# A minibinder against Meloidogyne graminicola dynein light chain

The binder covered a mostly helical surface of the dynein light chain from Meloidogyne graminicola. Exposed hydrophobic side chains lay there among acidic residues and lysines, bordered by a stretch of strand and loop near the N-terminus.

Target sequence: MTTKMIGNKKITILNSDMSKEMETEAIDCAFLAVIKHTNKLEIANYIQDKFDNKYGKYWCCIVGPPTFASTVRYKPNHHICFNLDQLCILLYKTH

Starting binder, 93 residues: SKISPKKAKRLVGGLLKIIGNPGTSAKGKKRAARIVIKVLRKVLKDHQDLKEAVKDIISLAIVRFEEVAETGKPSPSEFKVARIAVELAVAQQ

Folding the sequences together gives this model.
Amino acid sequence: MTTKMIGNKKITILNSDMSKEMETEAIDCAFLAVIKHTNKLEIANYIQDKFDNKYGKYWCCIVGPPTFASTVRYKPNHHICFNLDQLCILLYKTH
Amino acid sequence: SKISPKKAKRLVGGLLKIIGNPGTSAKGKKRAARIVIKVLRKVLKDHQDLKEAVKDIISLAIVRFEEVAETGKPSPSEFKVARIAVELAVAQQ
């Protein structure tokens, strides 16, 4: 579990098997998503669309209140769960 | 004196061209990245009245260019973030 502050936003990586490059992209996309949107579905769609376009389909993104548990089957090295302030973001590739 | 957001955008734009040029050495990319960081930090210092969202994206850009200053190896993500940061600062003026 890794916690850092960027500006006034707190990022906590809860679980990740992504490469550093992909992890960085996930965090950056989430930053841009929350600046552009306040609605959780729009935030999730923004992140999913960016990952589908950059890394190929099919990605799933779930955005909720802090701390939810999940069991999902995912392609190895294509899974991250992290908090951005009061949002919990799960992002993974199905296969 | 205070840096204007327009001047910051112009300086960052030129520095991004240097960093993005395949002909620029790793040492040259590191040096240019350090200057990007310096410009962005001065924007934060000189324009504390920027919206929090704008200051947060500038801070993200700084973190990403600290990585470039360390490695000499940029990625497209840093360029996107830096351009958005200075564009938003100019738009708020």

All structures and outcomes described here were computed, and none was measured in an experiment. Each round made one replacement in the current lead, which at first was the starting binder. That design met the target through its helices 3 and 4.

## Binder helix 1 and the surface around target D28

Round 1 made G14→A in binder helix 1, where the glycine had no persistent contact with the target. With alanine introduced, the predicted verdict for binding was no real change, and G14 was kept. The alanine also stayed clear of the target, which probably explained the tolerance. Elsewhere, binder R64 came near the similarly charged target K4.

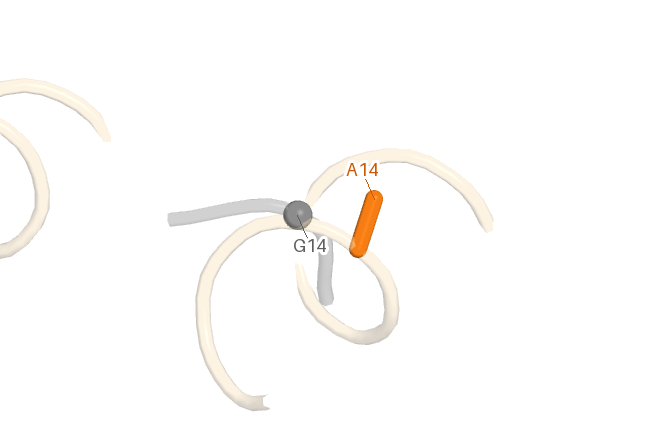
G14→A, with the old residue in gray and the new in orange; target residues, blue in close-ups, were too distant to draw. These views use one predicted model apiece and draw its polar contacts as dashes; the text counts only contacts that most of the models share.

Round 2 made R64→Y in helix 3. The arginine had rested against target T24 and D28 and formed a salt bridge with D28. Modelled with the target, the variant seemed a far weaker binder and was dropped. It could not be placed reliably, so its contacts were unknown. A rigid, neutral ring presumably could not stand in for a flexible, positive side chain beside the aspartate.

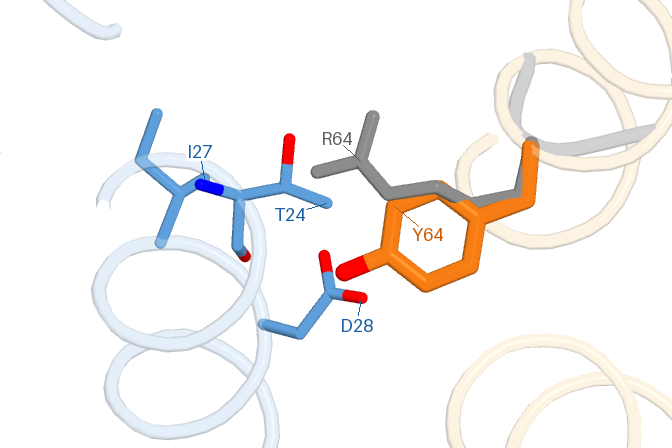
R64→Y, laid onto the earlier design's pose, with target T24, I27 and D28.

Round 3 made S77→T in helix 4, where the serine had hydrogen-bonded to target D28. The variant was predicted to perform like the current lead, so S77 stayed. Threonine hydrogen-bonded to target E25 instead and lay against E25 and D28. Either small hydroxyl side chain could apparently find a partner on this acidic patch.

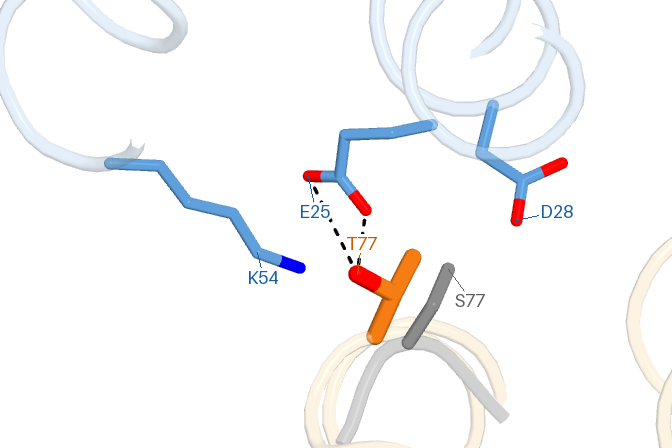
S77→T beside target E25, D28 and K54.

Round 4 made L60→M in helix 3, at a leucine nestled against target I6, D28 and F31. The computed verdict was a large impairment of binding, and leucine was retained. No dependable bound arrangement emerged for the variant. Since both residues are hydrophobic, the branched shape of leucine may have been what mattered.

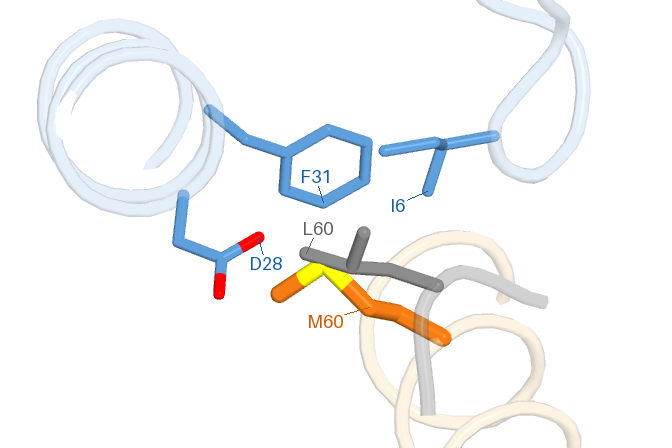
L60→M among target I6, D28 and F31.

## The flanks near target K50 and N8, and binder helix 1

Round 5 made K80→E in helix 4, reversing the charge of a lysine that had formed a salt bridge with target E25. In the modelled complex the variant seemed a stronger binder, and it became the current lead. E80 lay against target L32 and paired with target K50, while binder V63 lost touch with target I6. The position seemed better suited to engaging the target's basic residues than its acidic ones.

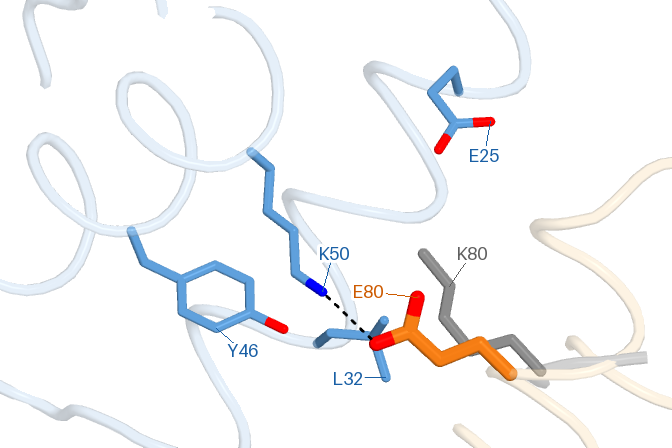
K80→E with target E25, L32, Y46 and K50.

Round 6 made A53→S in helix 3, where the alanine only grazed target I35. On assessment, predicted binding was about level with the current lead, and A53 remained. Serine made the same faint contact, and its hydroxyl appeared to add nothing at this edge.

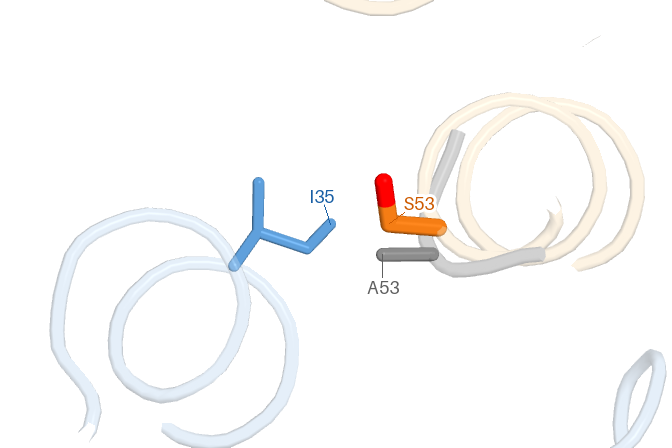
A53→S next to target I35.

Round 7 made E52→Q in helix 3, at a glutamate hydrogen-bonded to target N8. With glutamine in place, the predicted verdict was an improvement, and the replacement was carried forward alongside E80. Q52 leaned against N8, while binder D56 lost its close packing with target K9. The contacts did not clearly explain the gain, though a neutral amide may have been easier to accommodate near the acidic D56.

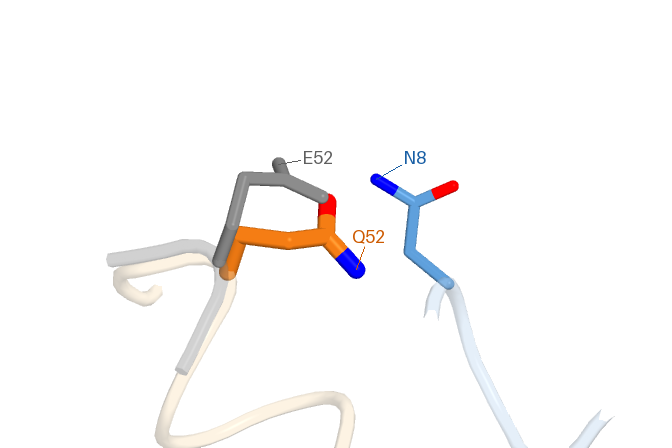
E52→Q next to target N8.

Round 8 made G13→L in helix 1, at a glycine with no lasting target contact. The modelled variant seemed no different as a binder and was not adopted. Leucine found no partner on the target either, although binder D56 regained its packing with target K9. The added bulk was probably too remote to matter.

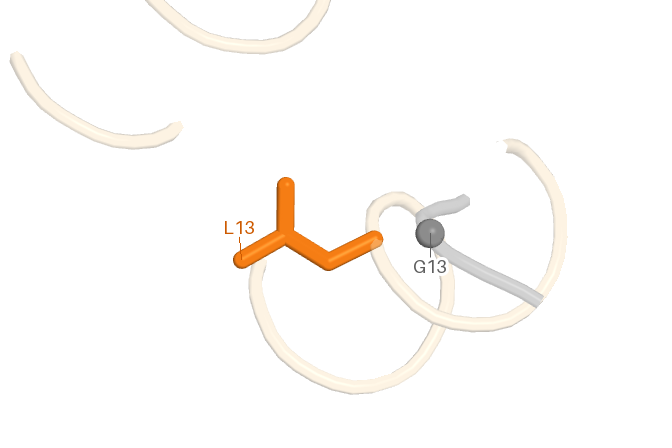
G13→L, with no target residue near enough to draw.

## The acidic patch from target E21 to D28

Round 9 made R64→H. In the current lead, the arginine touched target T24, bridged to target D28 and sat near the positive target K4. The variant was predicted to underperform that lead and was set aside.

Histidine touched D28 and hydrogen-bonded to it, but lacked the salt bridge and the T24 contact. Binder D56 and L88 gained contact with target K9 and I35 respectively, and binder E80 came near the like-charged target E25. Keeping a polar link to D28 may explain why histidine cost less than tyrosine had.

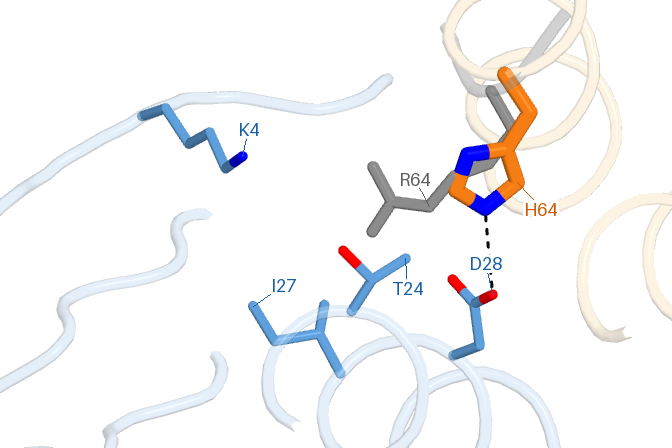
R64→H with target K4, T24, I27 and D28.

Round 10 made S75→T in the binder loop before helix 4, where the serine brushed target E25. The computed verdict for binding was essentially no change, and S75 stayed. Threonine held no steady contact, suggesting that the serine's light touch contributed little.

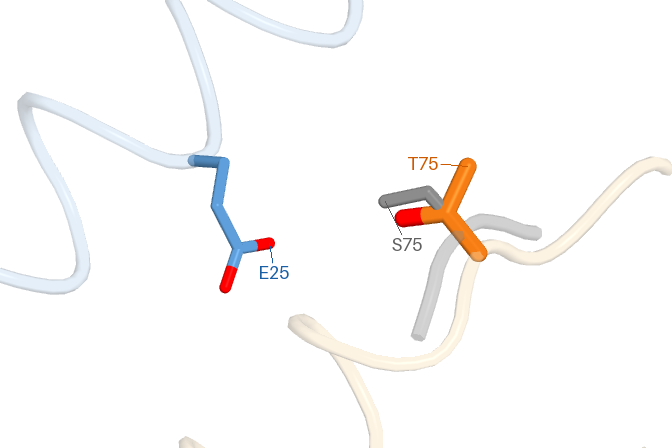
S75→T near target E25.

Round 11 made E78→M in helix 4, at a glutamate in marginal contact with target D28. Modelled in complex, this variant seemed a far stronger binder, and it became the current lead.

Methionine itself only skimmed D28, but other binder residues shifted. E80 gained a salt bridge with target K36, V81 met target L32 as I57 left it, and D56 settled against target K9. Removing a negative charge beside the acidic patch plausibly relieved repulsion and let helix 4 seat better.

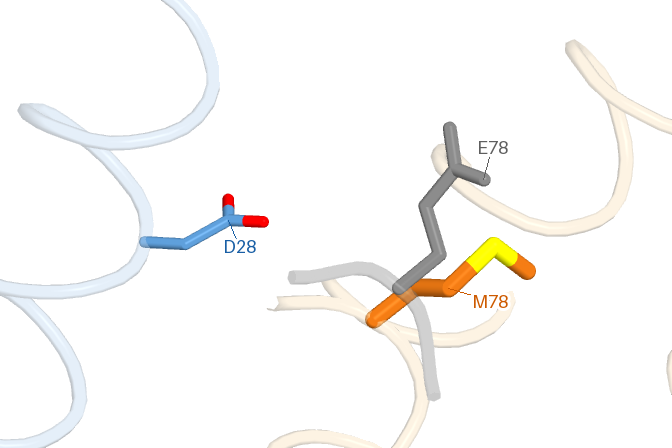
E78→M near target D28.

## Target N8 and K9, and the charges facing binder helix 4

Round 12 made D56→P in helix 3. The aspartate had lain against target N8 and K9, with a hydrogen bond to the N8 backbone and a salt bridge to K9. The variant was predicted to fall far short of the current lead and was discarded.

Proline kept only the packing with K9. Binder Q52, which in the lead now both touched N8 and hydrogen-bonded to it, lost that hold. The missing polar links were a likely cause, and proline may also have distorted the helix.

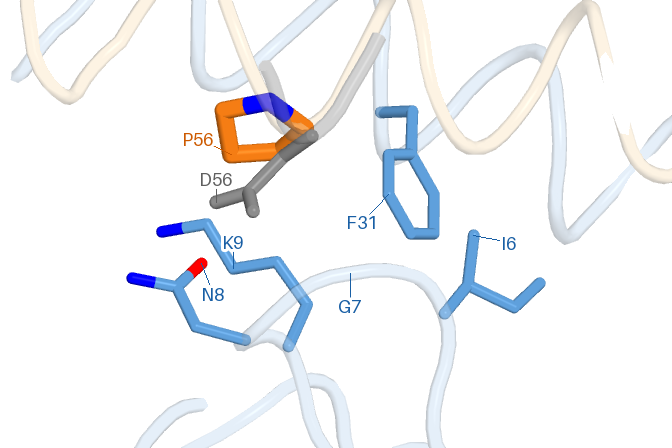
D56→P with target I6, G7, N8, K9 and F31.

Round 13 made E80→K, restoring the starting residue where glutamate had touched target L32 and bridged to target K36 and K50. With lysine back, the predicted verdict was impairment, and E80 was kept.

K80 still reached L32 but placed its positive charge near K50. Binder P76, V81 and L88 lost contact with target K54, L32 and I35 respectively, while binder I57 regained L32. Together with round 5, this pointed to charge matching at position 80.

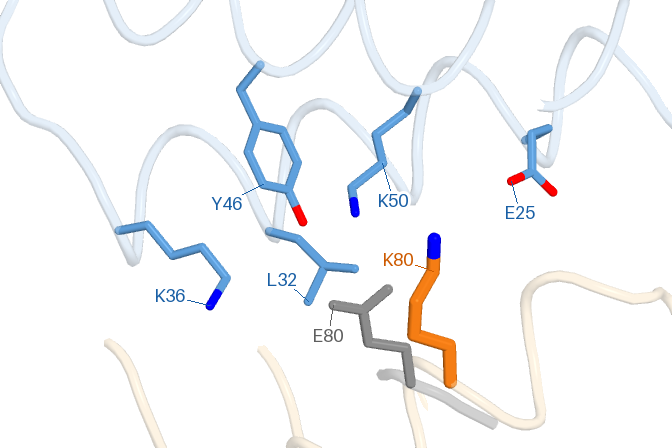
E80→K with target E25, L32, K36, Y46 and K50.

Round 14 made M78→R, at the methionine that lightly brushed target D28. The modelled variant seemed a much weaker binder, so M78 stayed.

Arginine formed a salt bridge with target E21, but binder E80 lost its bridge to target K36, and binder P76 and V81 parted from target K54 and L32. Binder R64 also came near target K4. The new pairing may have drawn helix 4 out of position. Neutral methionine was thus favored over both charged residues tried here.

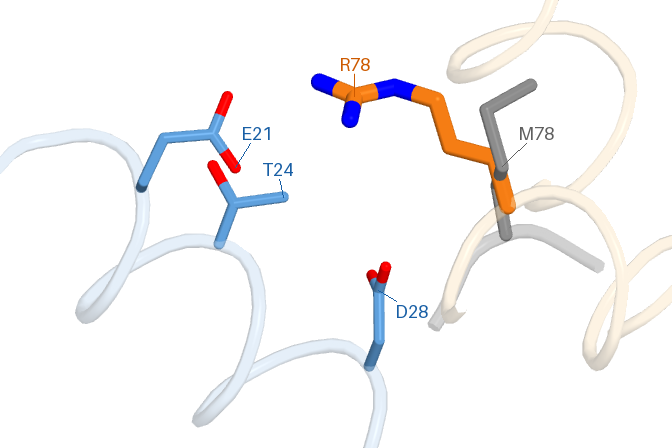
M78→R with target E21, T24 and D28.

## Around target F31, and the binder loop before helix 4

Round 15 made L60→M again, now in a lead carrying Q52, M78 and E80. The leucine still sat against target I6, D28 and F31. The variant was computed to underperform the current lead by a wide margin and was dropped. Methionine reached I6 and F31 but not D28, and binder L88 lost target I35. Matching outcomes in two backgrounds suggested a site sensitive to shape as well as hydrophobicity.

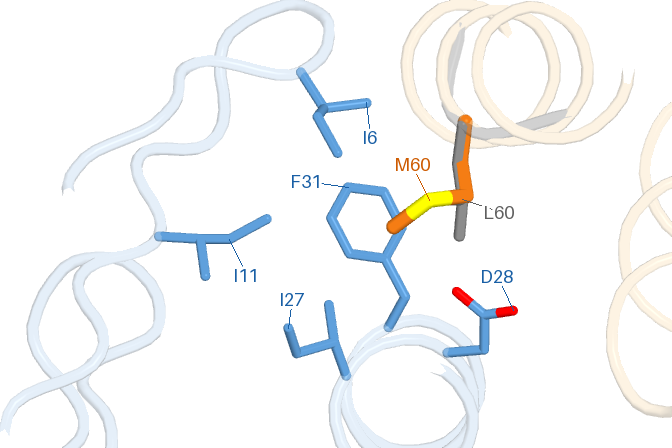
L60→M among target I6, I11, I27, D28 and F31.

Round 16 made S75→D, at the loop serine that by now skimmed target T24, E25 and D28. With aspartate introduced, the expected effect on binding was an impairment, and serine remained. D75 sat close to target E21, and binder R64 approached target K4, both pairings of like charge. Because threonine had been tolerated, the added negative charge was the likelier cause than the loss of serine.

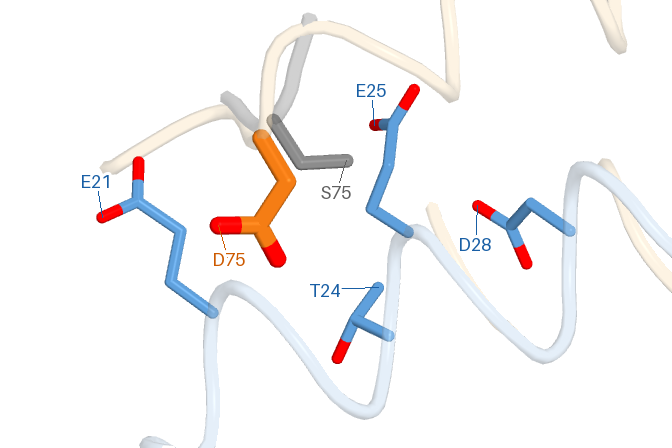
S75→D with target E21, T24, E25 and D28.

## The target's N-terminal strand and loop

Round 17 made D56→Y, replacing the aspartate that linked the backbone of target N8 and the charge of target K9. In the model, the variant seemed a far weaker binder, and it was not kept.

Tyrosine lay against both residues and hydrogen-bonded to N8, but the backbone bond and salt bridge were gone. Binder Q52 lost its hold on N8, and binder L88 left target I35. The bulky ring apparently preserved contact without reproducing the carboxylate's particular interactions.

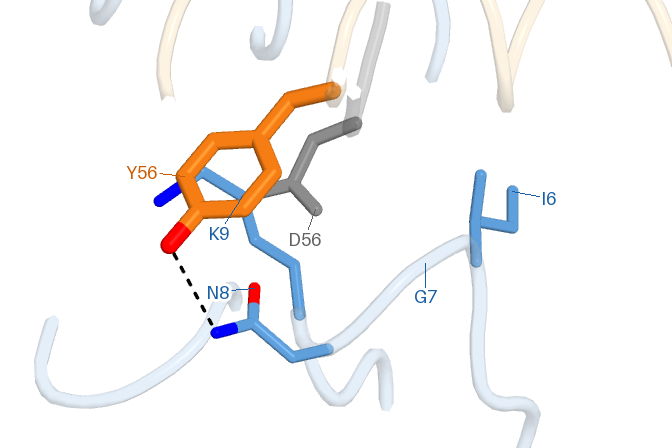
D56→Y with target I6, G7, N8 and K9.

Round 18 made D56→I, at the same aspartate bonded to target N8 and K9. Once assessed, the variant was predicted to underperform the current lead, and D56 was retained.

Isoleucine rested against target K9 and F31, and binder I57 also reached F31. Binder Q52 lost its hydrogen bond to target N8, while binder S59 and L88 lost target I6 and I35. The new hydrophobic contact may have partly offset the missing polar links, making the loss smaller than with proline or tyrosine.

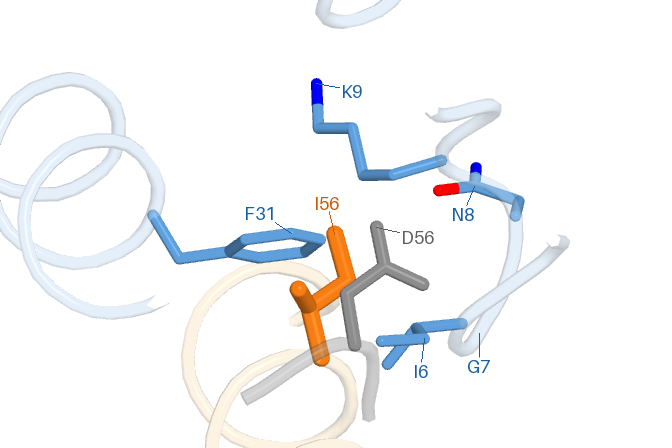
D56→I with target I6, G7, N8, K9 and F31.

## The interface as a whole

The best design of the series was the lead from round 11, carrying E52→Q, E78→M and K80→E. It was predicted to bind far better than the starting design, and its interface was modelled with confidence.

Final binder: SKISPKKAKRLVGGLLKIIGNPGTSAKGKKRAARIVIKVLRKVLKDHQDLKQAVKDIISLAIVRFEEVAETGKPSPSMFEVARIAVELAVAQQ

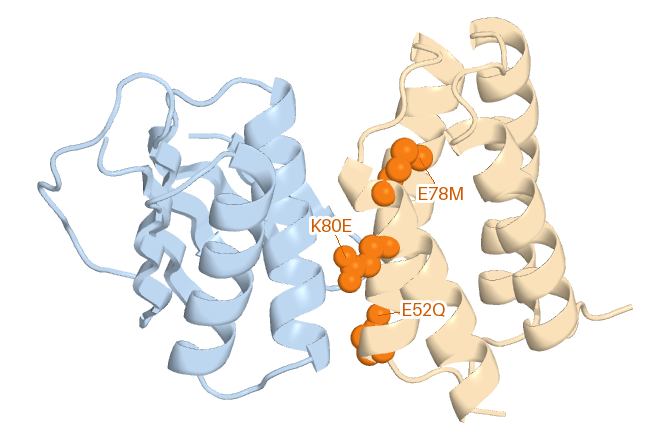
The whole final complex, with the target in pale blue, the binder in pale orange and the side chains that differ from the start as orange spheres.

The predictions favored a hydrophobic center held between well-matched polar groups. Binder L60 fitted against target I6, D28 and F31. Nearby, binder V81 and I84 covered target L32, and binder I57 and L88 covered target I35, although those positions were never varied.

Along binder helix 3, the models preferred aspartate at 56 for the target's N8 backbone and K9, neutral glutamine at 52 beside N8, and arginine at 64 for target D28. Along helix 4, they preferred glutamate at 80 facing target K36 and K50, and uncharged methionine at 78. Either serine or threonine served at 77, and the replacements tried at binder positions 13, 14 and 53 made little difference.

The predictions disfavored methionine at 60, loss of the charged side chains at 56 and 64, lysine at 80, and acidic residues at 75 or 78 beside the target's acidic patch. They also disfavored arginine at 78, where a new salt bridge came with the loss of neighboring contacts.